Shaping a nanobody against the chemotaxis protein CheY

How does a binder cover a surface where oily and charged side chains lie side by side? Burying a hydrophobic group is usually favorable, but burying a polar one strips away its water, a cost that new hydrogen bonds must repay. This site on CheY from Oscillatoriales poses that problem across a stretch of loops and helices.

The target sequence is: MTNVLVVEDNLLNWKVFEKVLTKLGGFAAQLSEDVETIIEIVKANKADIILMDICLENSYYNGKPINGIEITKLLKANPHTAKVPIMLVTAIGTAKDSEHYMELSGADGFMGKPIVDHQVFISEIKSLIFAKE

The starting nanobody is: QVKLEESGGGLVQAGGSLRLSCAASGSTDDLFLMGWFRQAPGKEREFVADIEWDTGKKYYADSVKGRFTIYRDNYKNTVYLQMNSLKPEDTAVYYCNAILSSSSDPYWGQGTQVTVSS

Predicted complex (target, then binder):
């Protein structure tokens, strides 16, 4: 079963993601906003993809605030975690905004919120997982 | 809370120059990224340039590379955009943008108009 790690600090957003990922996608879904826990999950091969909400509040690493873009950069810079696909999930913006944030962070994909077409959302996730070459 | 205040917009002839400024005030201890987006009438807002606050690494849209230069002043929490060789296509409202490490949604300024006449 494909495991999706959702990095999110809003419980309402998580409930929507969990429902769509499990009911429509047939994925297992897990939640974390804690950087050390995220690293542990990825190193243990317990996440096939990360959905990264870039607008995290109250996330900390080494006692300092850290946002989803910074977490993505950190994961991509560590060879033990860099291989896992990361899709940025953010408030609705333009396609040009998404290209910039992907380049800045090293992320593999982008999806704007709100997720309007759930089938497109699931398809994009599958595309990133199976485009491992 | 962060407040962004842009200045330096105006009317200029094609080939001319302008310098935009954006000062961040409030809870700015963890600035991560500051820069500019722009929006022309009837178009989507688009990225122009930004700078990573701690490293000074700069990013530019392809349409402005070689003509625009972004700078920062860490003491004033201010970012500048030097716009040279301006074209009528650069006409837009320019918005300052900031992202913090403590992140909620990105912060936006109110915008400053740049008009390039032919």
């Amino acid at each position: 079963m494909t495991n999706v790690l959702v990095v999110e600090d809003n419980l309402l957003n998580w409930k929507v993601f969990e429902k769509v990922l499990t009911k429509l996608g047939g994925f297992a879904a897990q939640l974390s906003e804690d950087v050390e826990t995220i690293i542990e999950i990825v190193k243990a091969n317990k996440a096939d993809i990360i959905l990264m909400d870039i607008c995290l509040e109250n996330s900390y690493y080494n006692g300092k605030p850290i946002n989803g873009i910074e977490i993505t950069k950190l994961l991509k810079a560590n060879p033990h975690t860099a291989k896992v696909p990361i899709m940025l999930v953010t408030a609705i913006g333009t396609a040009k905004d998404s290209e910039h944030y992907m380049e800045l962070s090293g992320a593999d994909g982008f999806m704007g919120k709100p997720i309007v077409d759930h089938q497109v959302f699931i398809s994009e996730i599958k595309s990133l997982i199976f485009a491992k070459e | 809370q962060v407040k962004l205040e842009e200045s330096g917009g105006g009317l200029v002839q094609a080939g001319g120059s302008l310098r935009l400024s954006c000062a961040a005030s409030g809870s700015t201890d963890d600035l991560f990224l500051m820069g500019w987006f722009r929006q022309a009438p009837g178009k989507e807002r688009e990225f122009v340039a930004d700078i990573e606050w701690d490293t000074g690494k700069k990013y530019y849209a392809d349409s402005v590379k070689g003509r625009f230069t972004i700078y920062r002043d860490n003491y004033k929490n201010t970012v500048y955009l030097q716009m040279n060789s301006l074209k009528p296509e650069d006409t837009a409202v320019y918005y300052c943008n900031a992202i913090l490490s403590s992140s909620s949604d990105p912060y936006w300024g109110q915008g400053t108009q740049v008009t390039v006449s032919s």

All structures and binding outcomes here are computational estimates, and none has been measured. Residues are numbered sequentially along each chain, not by an antibody scheme.

At the start, the binder's third variable loop, CDR3, lies against target E57, P65, N67, E70 and Y101. CDR1 and CDR2 meet the target helices, helped by several framework residues. Each step makes one or two replacements in the baseline, the best design so far.

Step 1 makes S103A in CDR3, and binding to the target is likely to be better. The serine only grazes target C55, L56 and N67, whereas the alanine forms a main-chain hydrogen bond with the backbone of L56. Binder I99 also gains contact with target I54. A methyl group cannot supply that bond itself, so it probably helps by letting the loop settle differently. S103A enters the baseline.

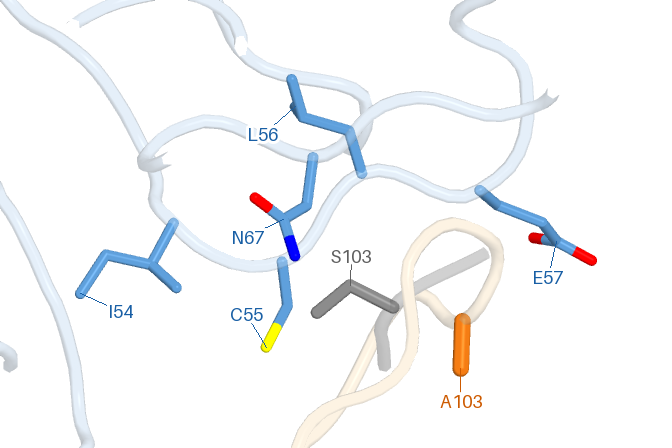
S103A, with the old side chain in gray, the new one in orange, and target I54, C55, L56, E57 and N67 in blue. These views use one predicted model apiece and draw its polar contacts as dashes; the discussion ignores those that don't recur across predictions.

Step 2 pairs F32H in CDR1 with S102H in CDR3, and the predicted verdict is destabilizing for binding. Binder H32 keeps the phenylalanine's contacts with target I69 and E70 and adds a hydrogen bond to N67, while H102 stays against target P65. Binder D62 comes close to the like charge of target E99. The new bond may not repay the burial of a more polar ring, but either histidine could be responsible. Neither is kept.

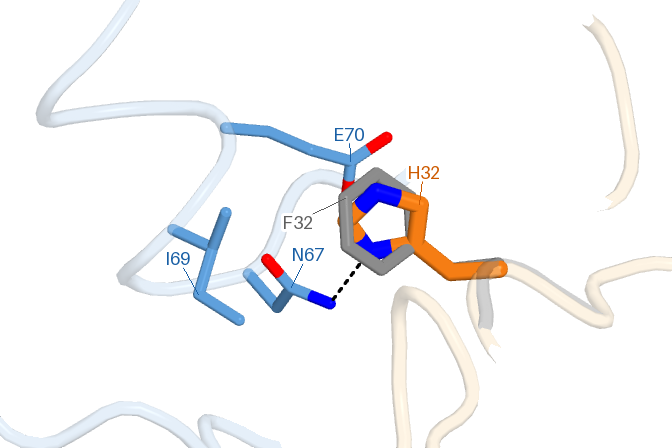
F32H beside target N67, I69 and E70.

Step 3 brings S102L and S104R into CDR3, and versus the baseline the pair is predicted to bind worse. The leucine extends from target P65 to E57, N58 and Y60, and the arginine turns a glancing contact into a salt bridge with target E57. These apparent gains do not explain the loss, and the baseline stands.

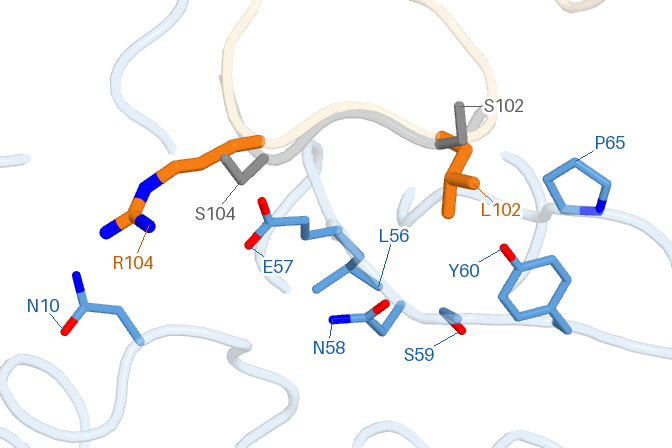
S102L and S104R with target E57, N58, Y60 and P65.

In step 4 the binder carries E52L in CDR2, and its modelled association is on par with the baseline. The leucine gives up a salt bridge to target K73 but still rests on L104. Elsewhere, binder F32 reaches target N67, and framework R45 hydrogen-bonds to the backbone of target I92. Either the salt bridge is worth little or these gains offset it. The glutamate stays.

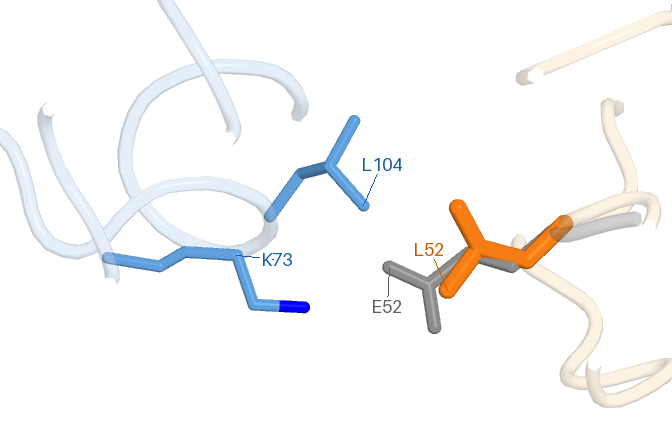
E52L near target K73 and L104.

Step 5 tries I99T in CDR3, which is predicted to bind far worse than the baseline. The isoleucine lies against target I54 and I92, and with threonine the binder can no longer be placed reliably. A shorter side chain bearing a hydroxyl is presumably a poor partner for two hydrocarbon groups. Isoleucine is retained.

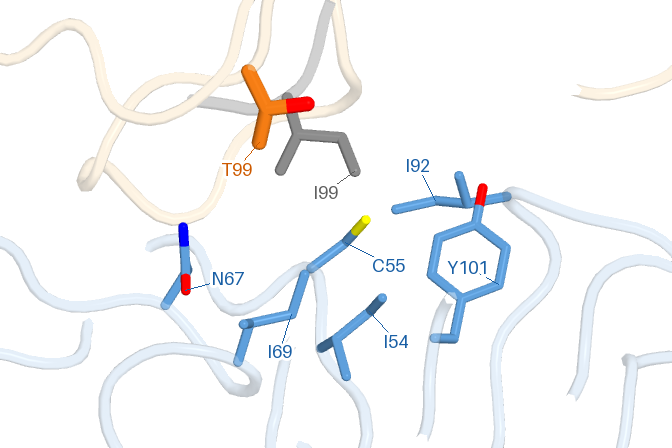
I99T among target I54, I69, I92 and Y101.

When S101Q is applied to CDR3 in step 6, binding is expected to weaken sharply. The serine touches target P65, pairs its backbone with those of I66 and N67, and hydrogen-bonds to E70. The glutamine variant yields no trustworthy arrangement of the complex, perhaps because a longer side chain disturbs this close fit. It is dropped.

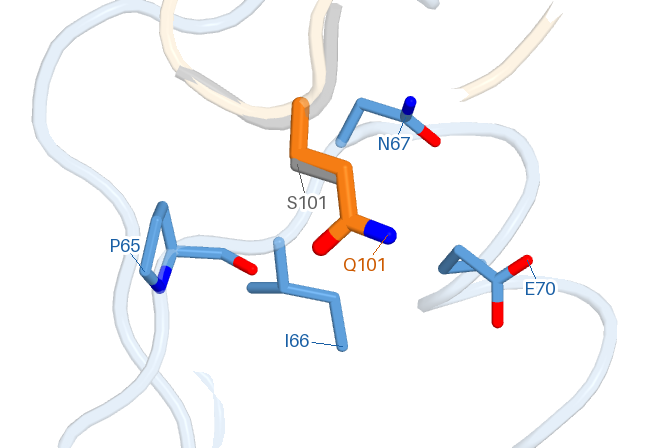
S101Q with target P65, I66, N67 and E70.

If D50S in CDR2 and S104G in CDR3 are made, as in step 7, the forecast is poorer binding. Binder position 50 loses its hydrogen bond to target H100, and the glycine keeps only a faint touch on target C55. Binder F47 also loses its packing against target D97, and I99 its packing against target I54 and I92. The interface seems to loosen broadly, though neither replacement can be singled out, and both are discarded.

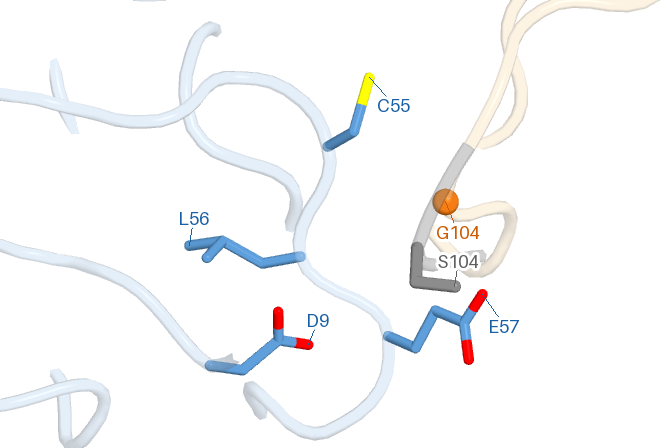
S104G near target D9, C55, L56 and E57.

Step 8 combines G56D in CDR2 with S102G in CDR3, a change computed to be stabilizing for binding. Binder position 56 has no lasting target contact before or after. G102 trades packing on target P65 for light contact with L56, E57, P65 and I66. Binder F32 gains target N67 and binder S101 gains target I66, although binder L100 loses its backbone hydrogen bond to N67 and binder D62 nears target E99. Glycine may let the loop fit more closely, but the two effects are not separated. Both join the baseline.

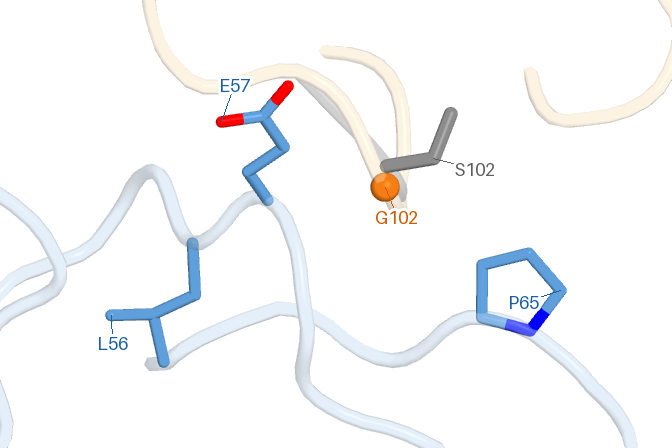
S102G beside target L56, E57 and P65.

Step 9 makes D30N in CDR1 and L100A in CDR3, and relative to the baseline this design is predicted to bind better. Binder residue 30 lies on target P65 in either form, and neither leucine nor alanine at binder position 100 holds a steady contact. The contacts therefore leave the gain unexplained. Both replacements are carried forward.

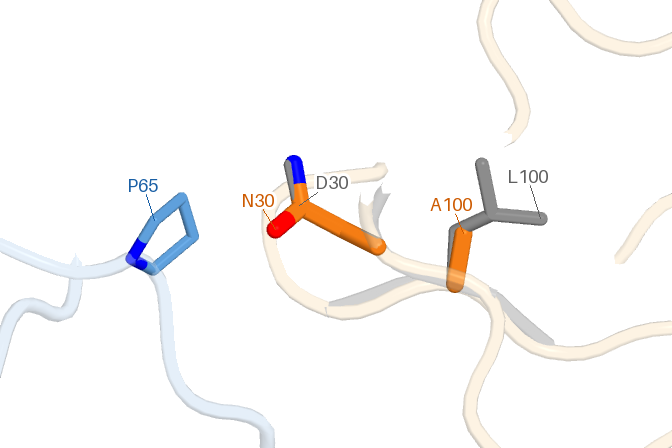
D30N and L100A with target P65.

For the binder carrying D105N in CDR3, step 10, the computed association matches the baseline. Acid and amide alike only brush target C55, so the charge at this marginal position appears to matter little. The aspartate remains.

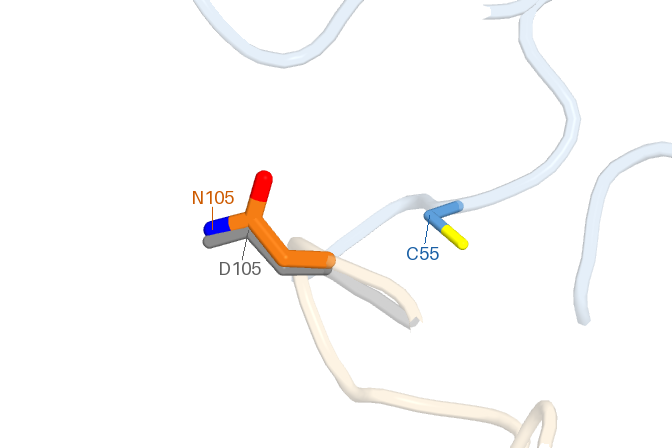
D105N near target C55.

Step 11 joins L33F in CDR1 to E52L in CDR2, and the pair is expected to bind worse than the baseline. The phenylalanine keeps target L104 and reaches I92, while binder L52 again forfeits the salt bridge to target K73. Since E52L alone is neutral on an earlier baseline, suspicion falls on the bulkier ring or on the combination. Neither is adopted.

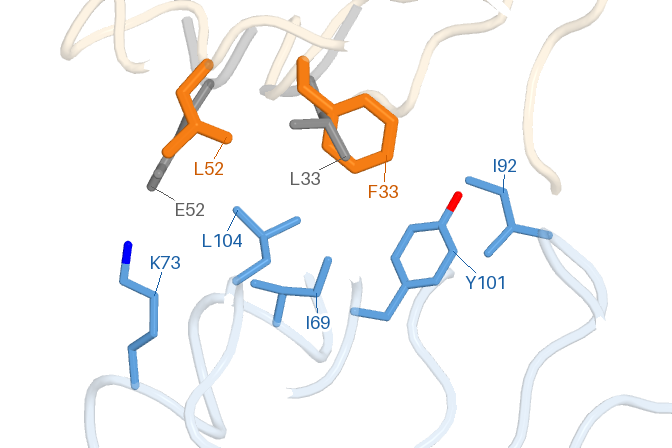
L33F and E52L among target I69, K73, I92, Y101 and L104.

When step 12 applies D50T in CDR2 and S101N in CDR3, modelled binding weakens greatly. The threonine loses the hydrogen bond to target H100. The asparagine keeps bonds to target N67 and E70 and adds one to the backbone of P65, yet binder N30, E52 and Y59 lose their packing on target P65, L104 and E103, respectively. Accommodating a larger residue may shift the rest of the binder, and the missing histidine bond may add to the cost. The baseline is unchanged.

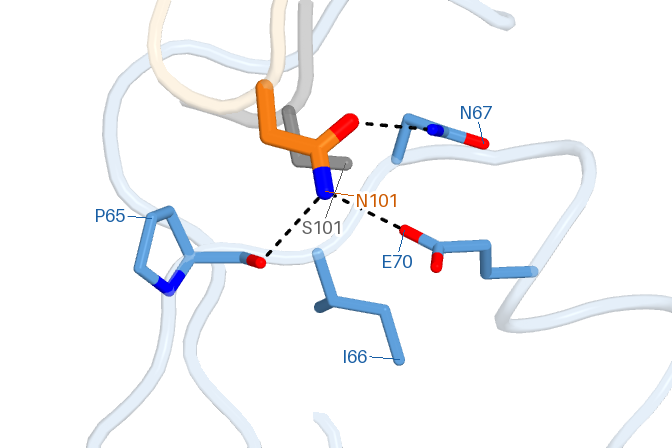
S101N beside target P65, I66, N67 and E70.

If N30D in CDR1 and D105N in CDR3 are made, in step 13, predicted binding is comparable. Their contacts with target P65 and C55 persist, though binder E52 slips off target L104. As D105N alone is neutral, restoring aspartate at position 30 seems to cost little, which points indirectly to L100A as the useful part of step 9. The baseline keeps N30 and D105.

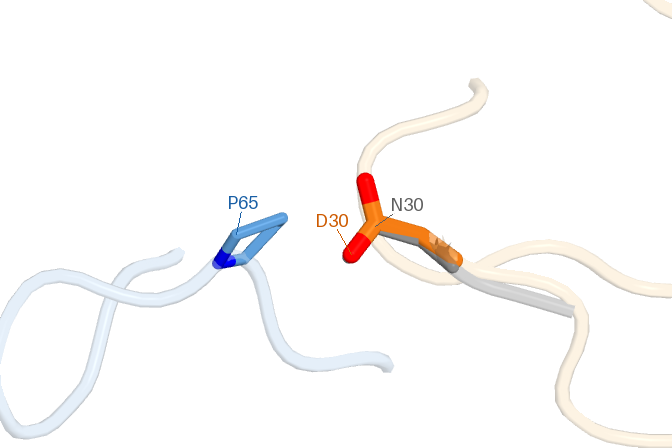
N30D next to target P65.

Step 14 couples D50S in CDR2 with I99V in CDR3, and the computed verdict is destabilizing. This time the serine preserves the hydrogen bond to target H100. Valine, one carbon shorter than isoleucine, merely skims target I54 and I92. Thinner hydrophobic packing is a plausible cause and agrees with I99T, although D50S may contribute. The pair is set aside.

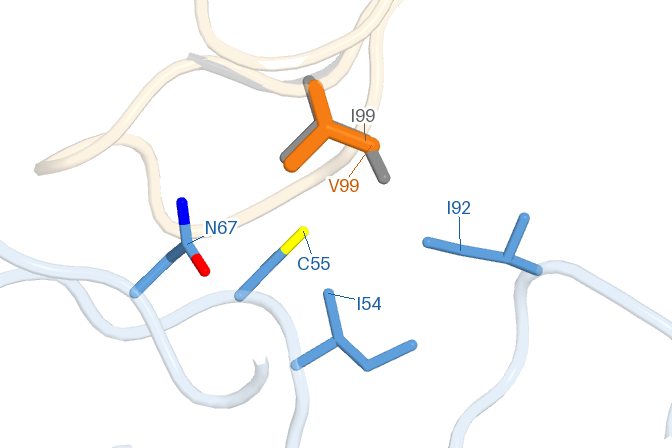
I99V with target I54, C55, N67 and I92.

Step 15 places F32L and L33Y in CDR1, and versus the baseline the design is predicted to bind far worse. Beforehand, binder F32 covers target N67, I69 and E70, and binder L33 meets target L104. Afterward there is no dependable model of the complex. Losing a flat ring at one position and adding bulk at the next could each spoil the fit, and both original residues stay.

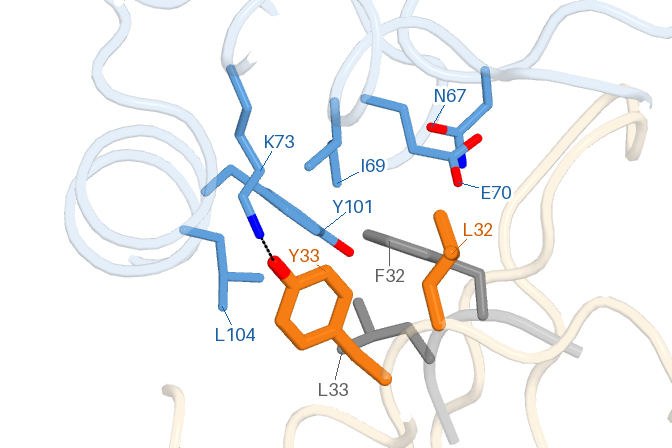
F32L and L33Y among target N67, I69, E70 and L104.

In step 16 the binder carries Y59F in CDR2 and S101Y in CDR3, and its predicted association is strongly disfavored. Without the hydroxyl, binder residue 59 keeps target H100 and L104 but loses E103. The new tyrosine still hydrogen-bonds to target E70, and binder S104 gains bonds to target D9 and E57. However, the backbone bond from binder A103 to target L56 disappears, as does the packing of binder N30 and E52. A large ring at position 101 plausibly displaces the loop, though Y59F is not tested alone. Neither is kept.

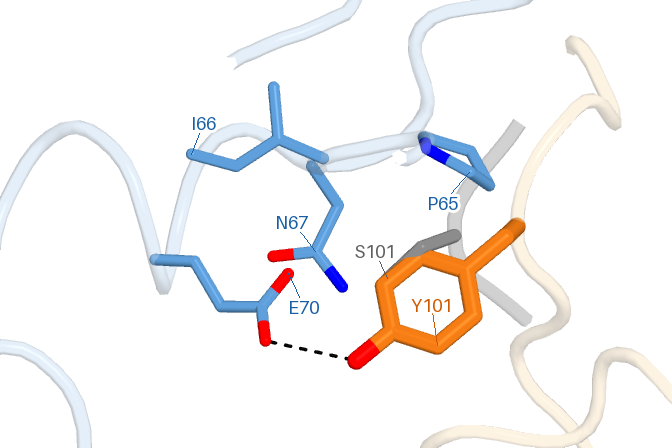
S101Y beside target P65, I66, N67 and E70.

Step 17 makes S104L and D105N in CDR3, and relative to the baseline the expectation is weaker binding. Leucine rests on target E57 just as serine does, and binder residue 105 still grazes target C55, so the contacts show no clear cause. With D105N neutral alone, the leucine is the likelier culprit, perhaps because it offers an acidic neighbor no polar partner. The baseline holds.

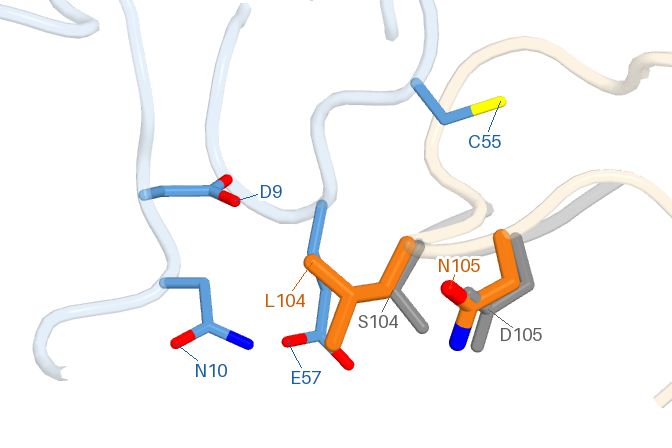
S104L and D105N near target D9, N10, C55 and E57.

When F32Y in CDR1 and I99W in CDR3 are applied in step 18, binding is predicted to weaken severely. No reliable bound arrangement emerges, so the new contacts are unknown. Tryptophan may be too large for the space beside target I54 and I92, and the tyrosine adds a hydroxyl to a ring that normally lies on target N67, I69 and E70. Both are rejected.

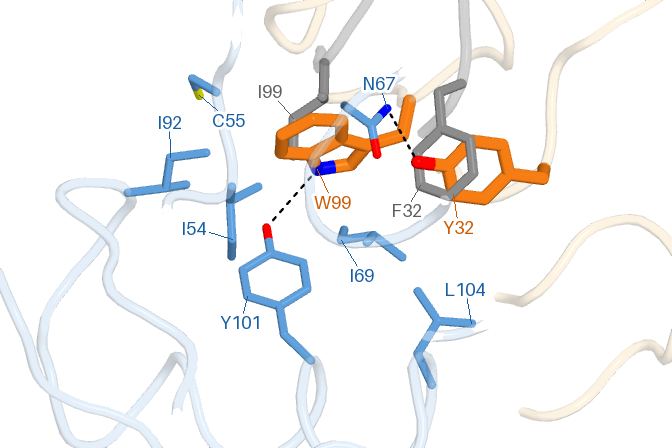
I99W and F32Y among target I54, N67, I69, I92 and Y101.

The best design overall is the baseline from step 9, which carries D30N, G56D, L100A, S102G and S103A. It is predicted to bind far better than the starting nanobody, and its interface is modelled with confidence.

Its sequence is: QVKLEESGGGLVQAGGSLRLSCAASGSTDNLFLMGWFRQAPGKEREFVADIEWDTDKKYYADSVKGRFTIYRDNYKNTVYLQMNSLKPEDTAVYYCNAIASGASDPYWGQGTQVTVSS

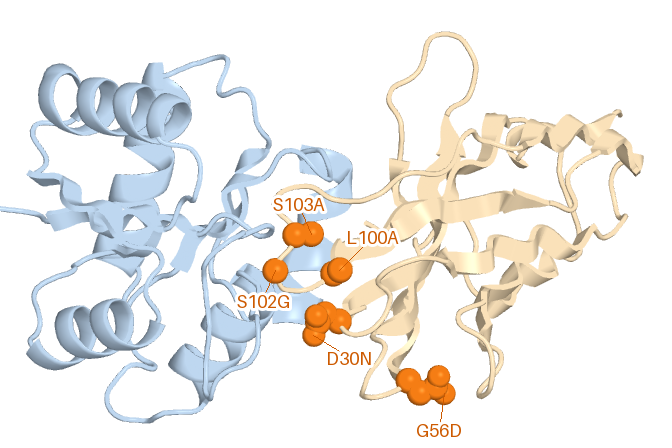
The final complex, with the target in pale blue, the binder in pale orange and the side chains that differ from the start as orange spheres.

For this target, the predictions favor a compact CDR3 with one well-sized hydrophobic anchor. Binder I99 fills that role against target I54 and I92, and every design with a smaller, more polar or larger residue there fares worse. Binder position 101 favors serine, which hydrogen-bonds to target N67 and E70, while all designs with something larger fall far behind. Alanine is favored at 103, where the backbone pairs with target L56. The best design also has small residues at 100 and 102, each introduced with a second replacement, and keeps serine at 104 beside target E57.

Outside CDR3, the predictions favor keeping the binder's aromatic F32 over target I69 and E70, aliphatic L33 on target L104, D50 bonded to target H100, and Y59 along the same helix, although this evidence comes from paired replacements. Charge at binder positions 30, 52 and 105 appears to matter little. The things to avoid are extra bulk in CDR3, any trimming of its isoleucine anchor, and the assumption that an added contact improves the fit as a whole.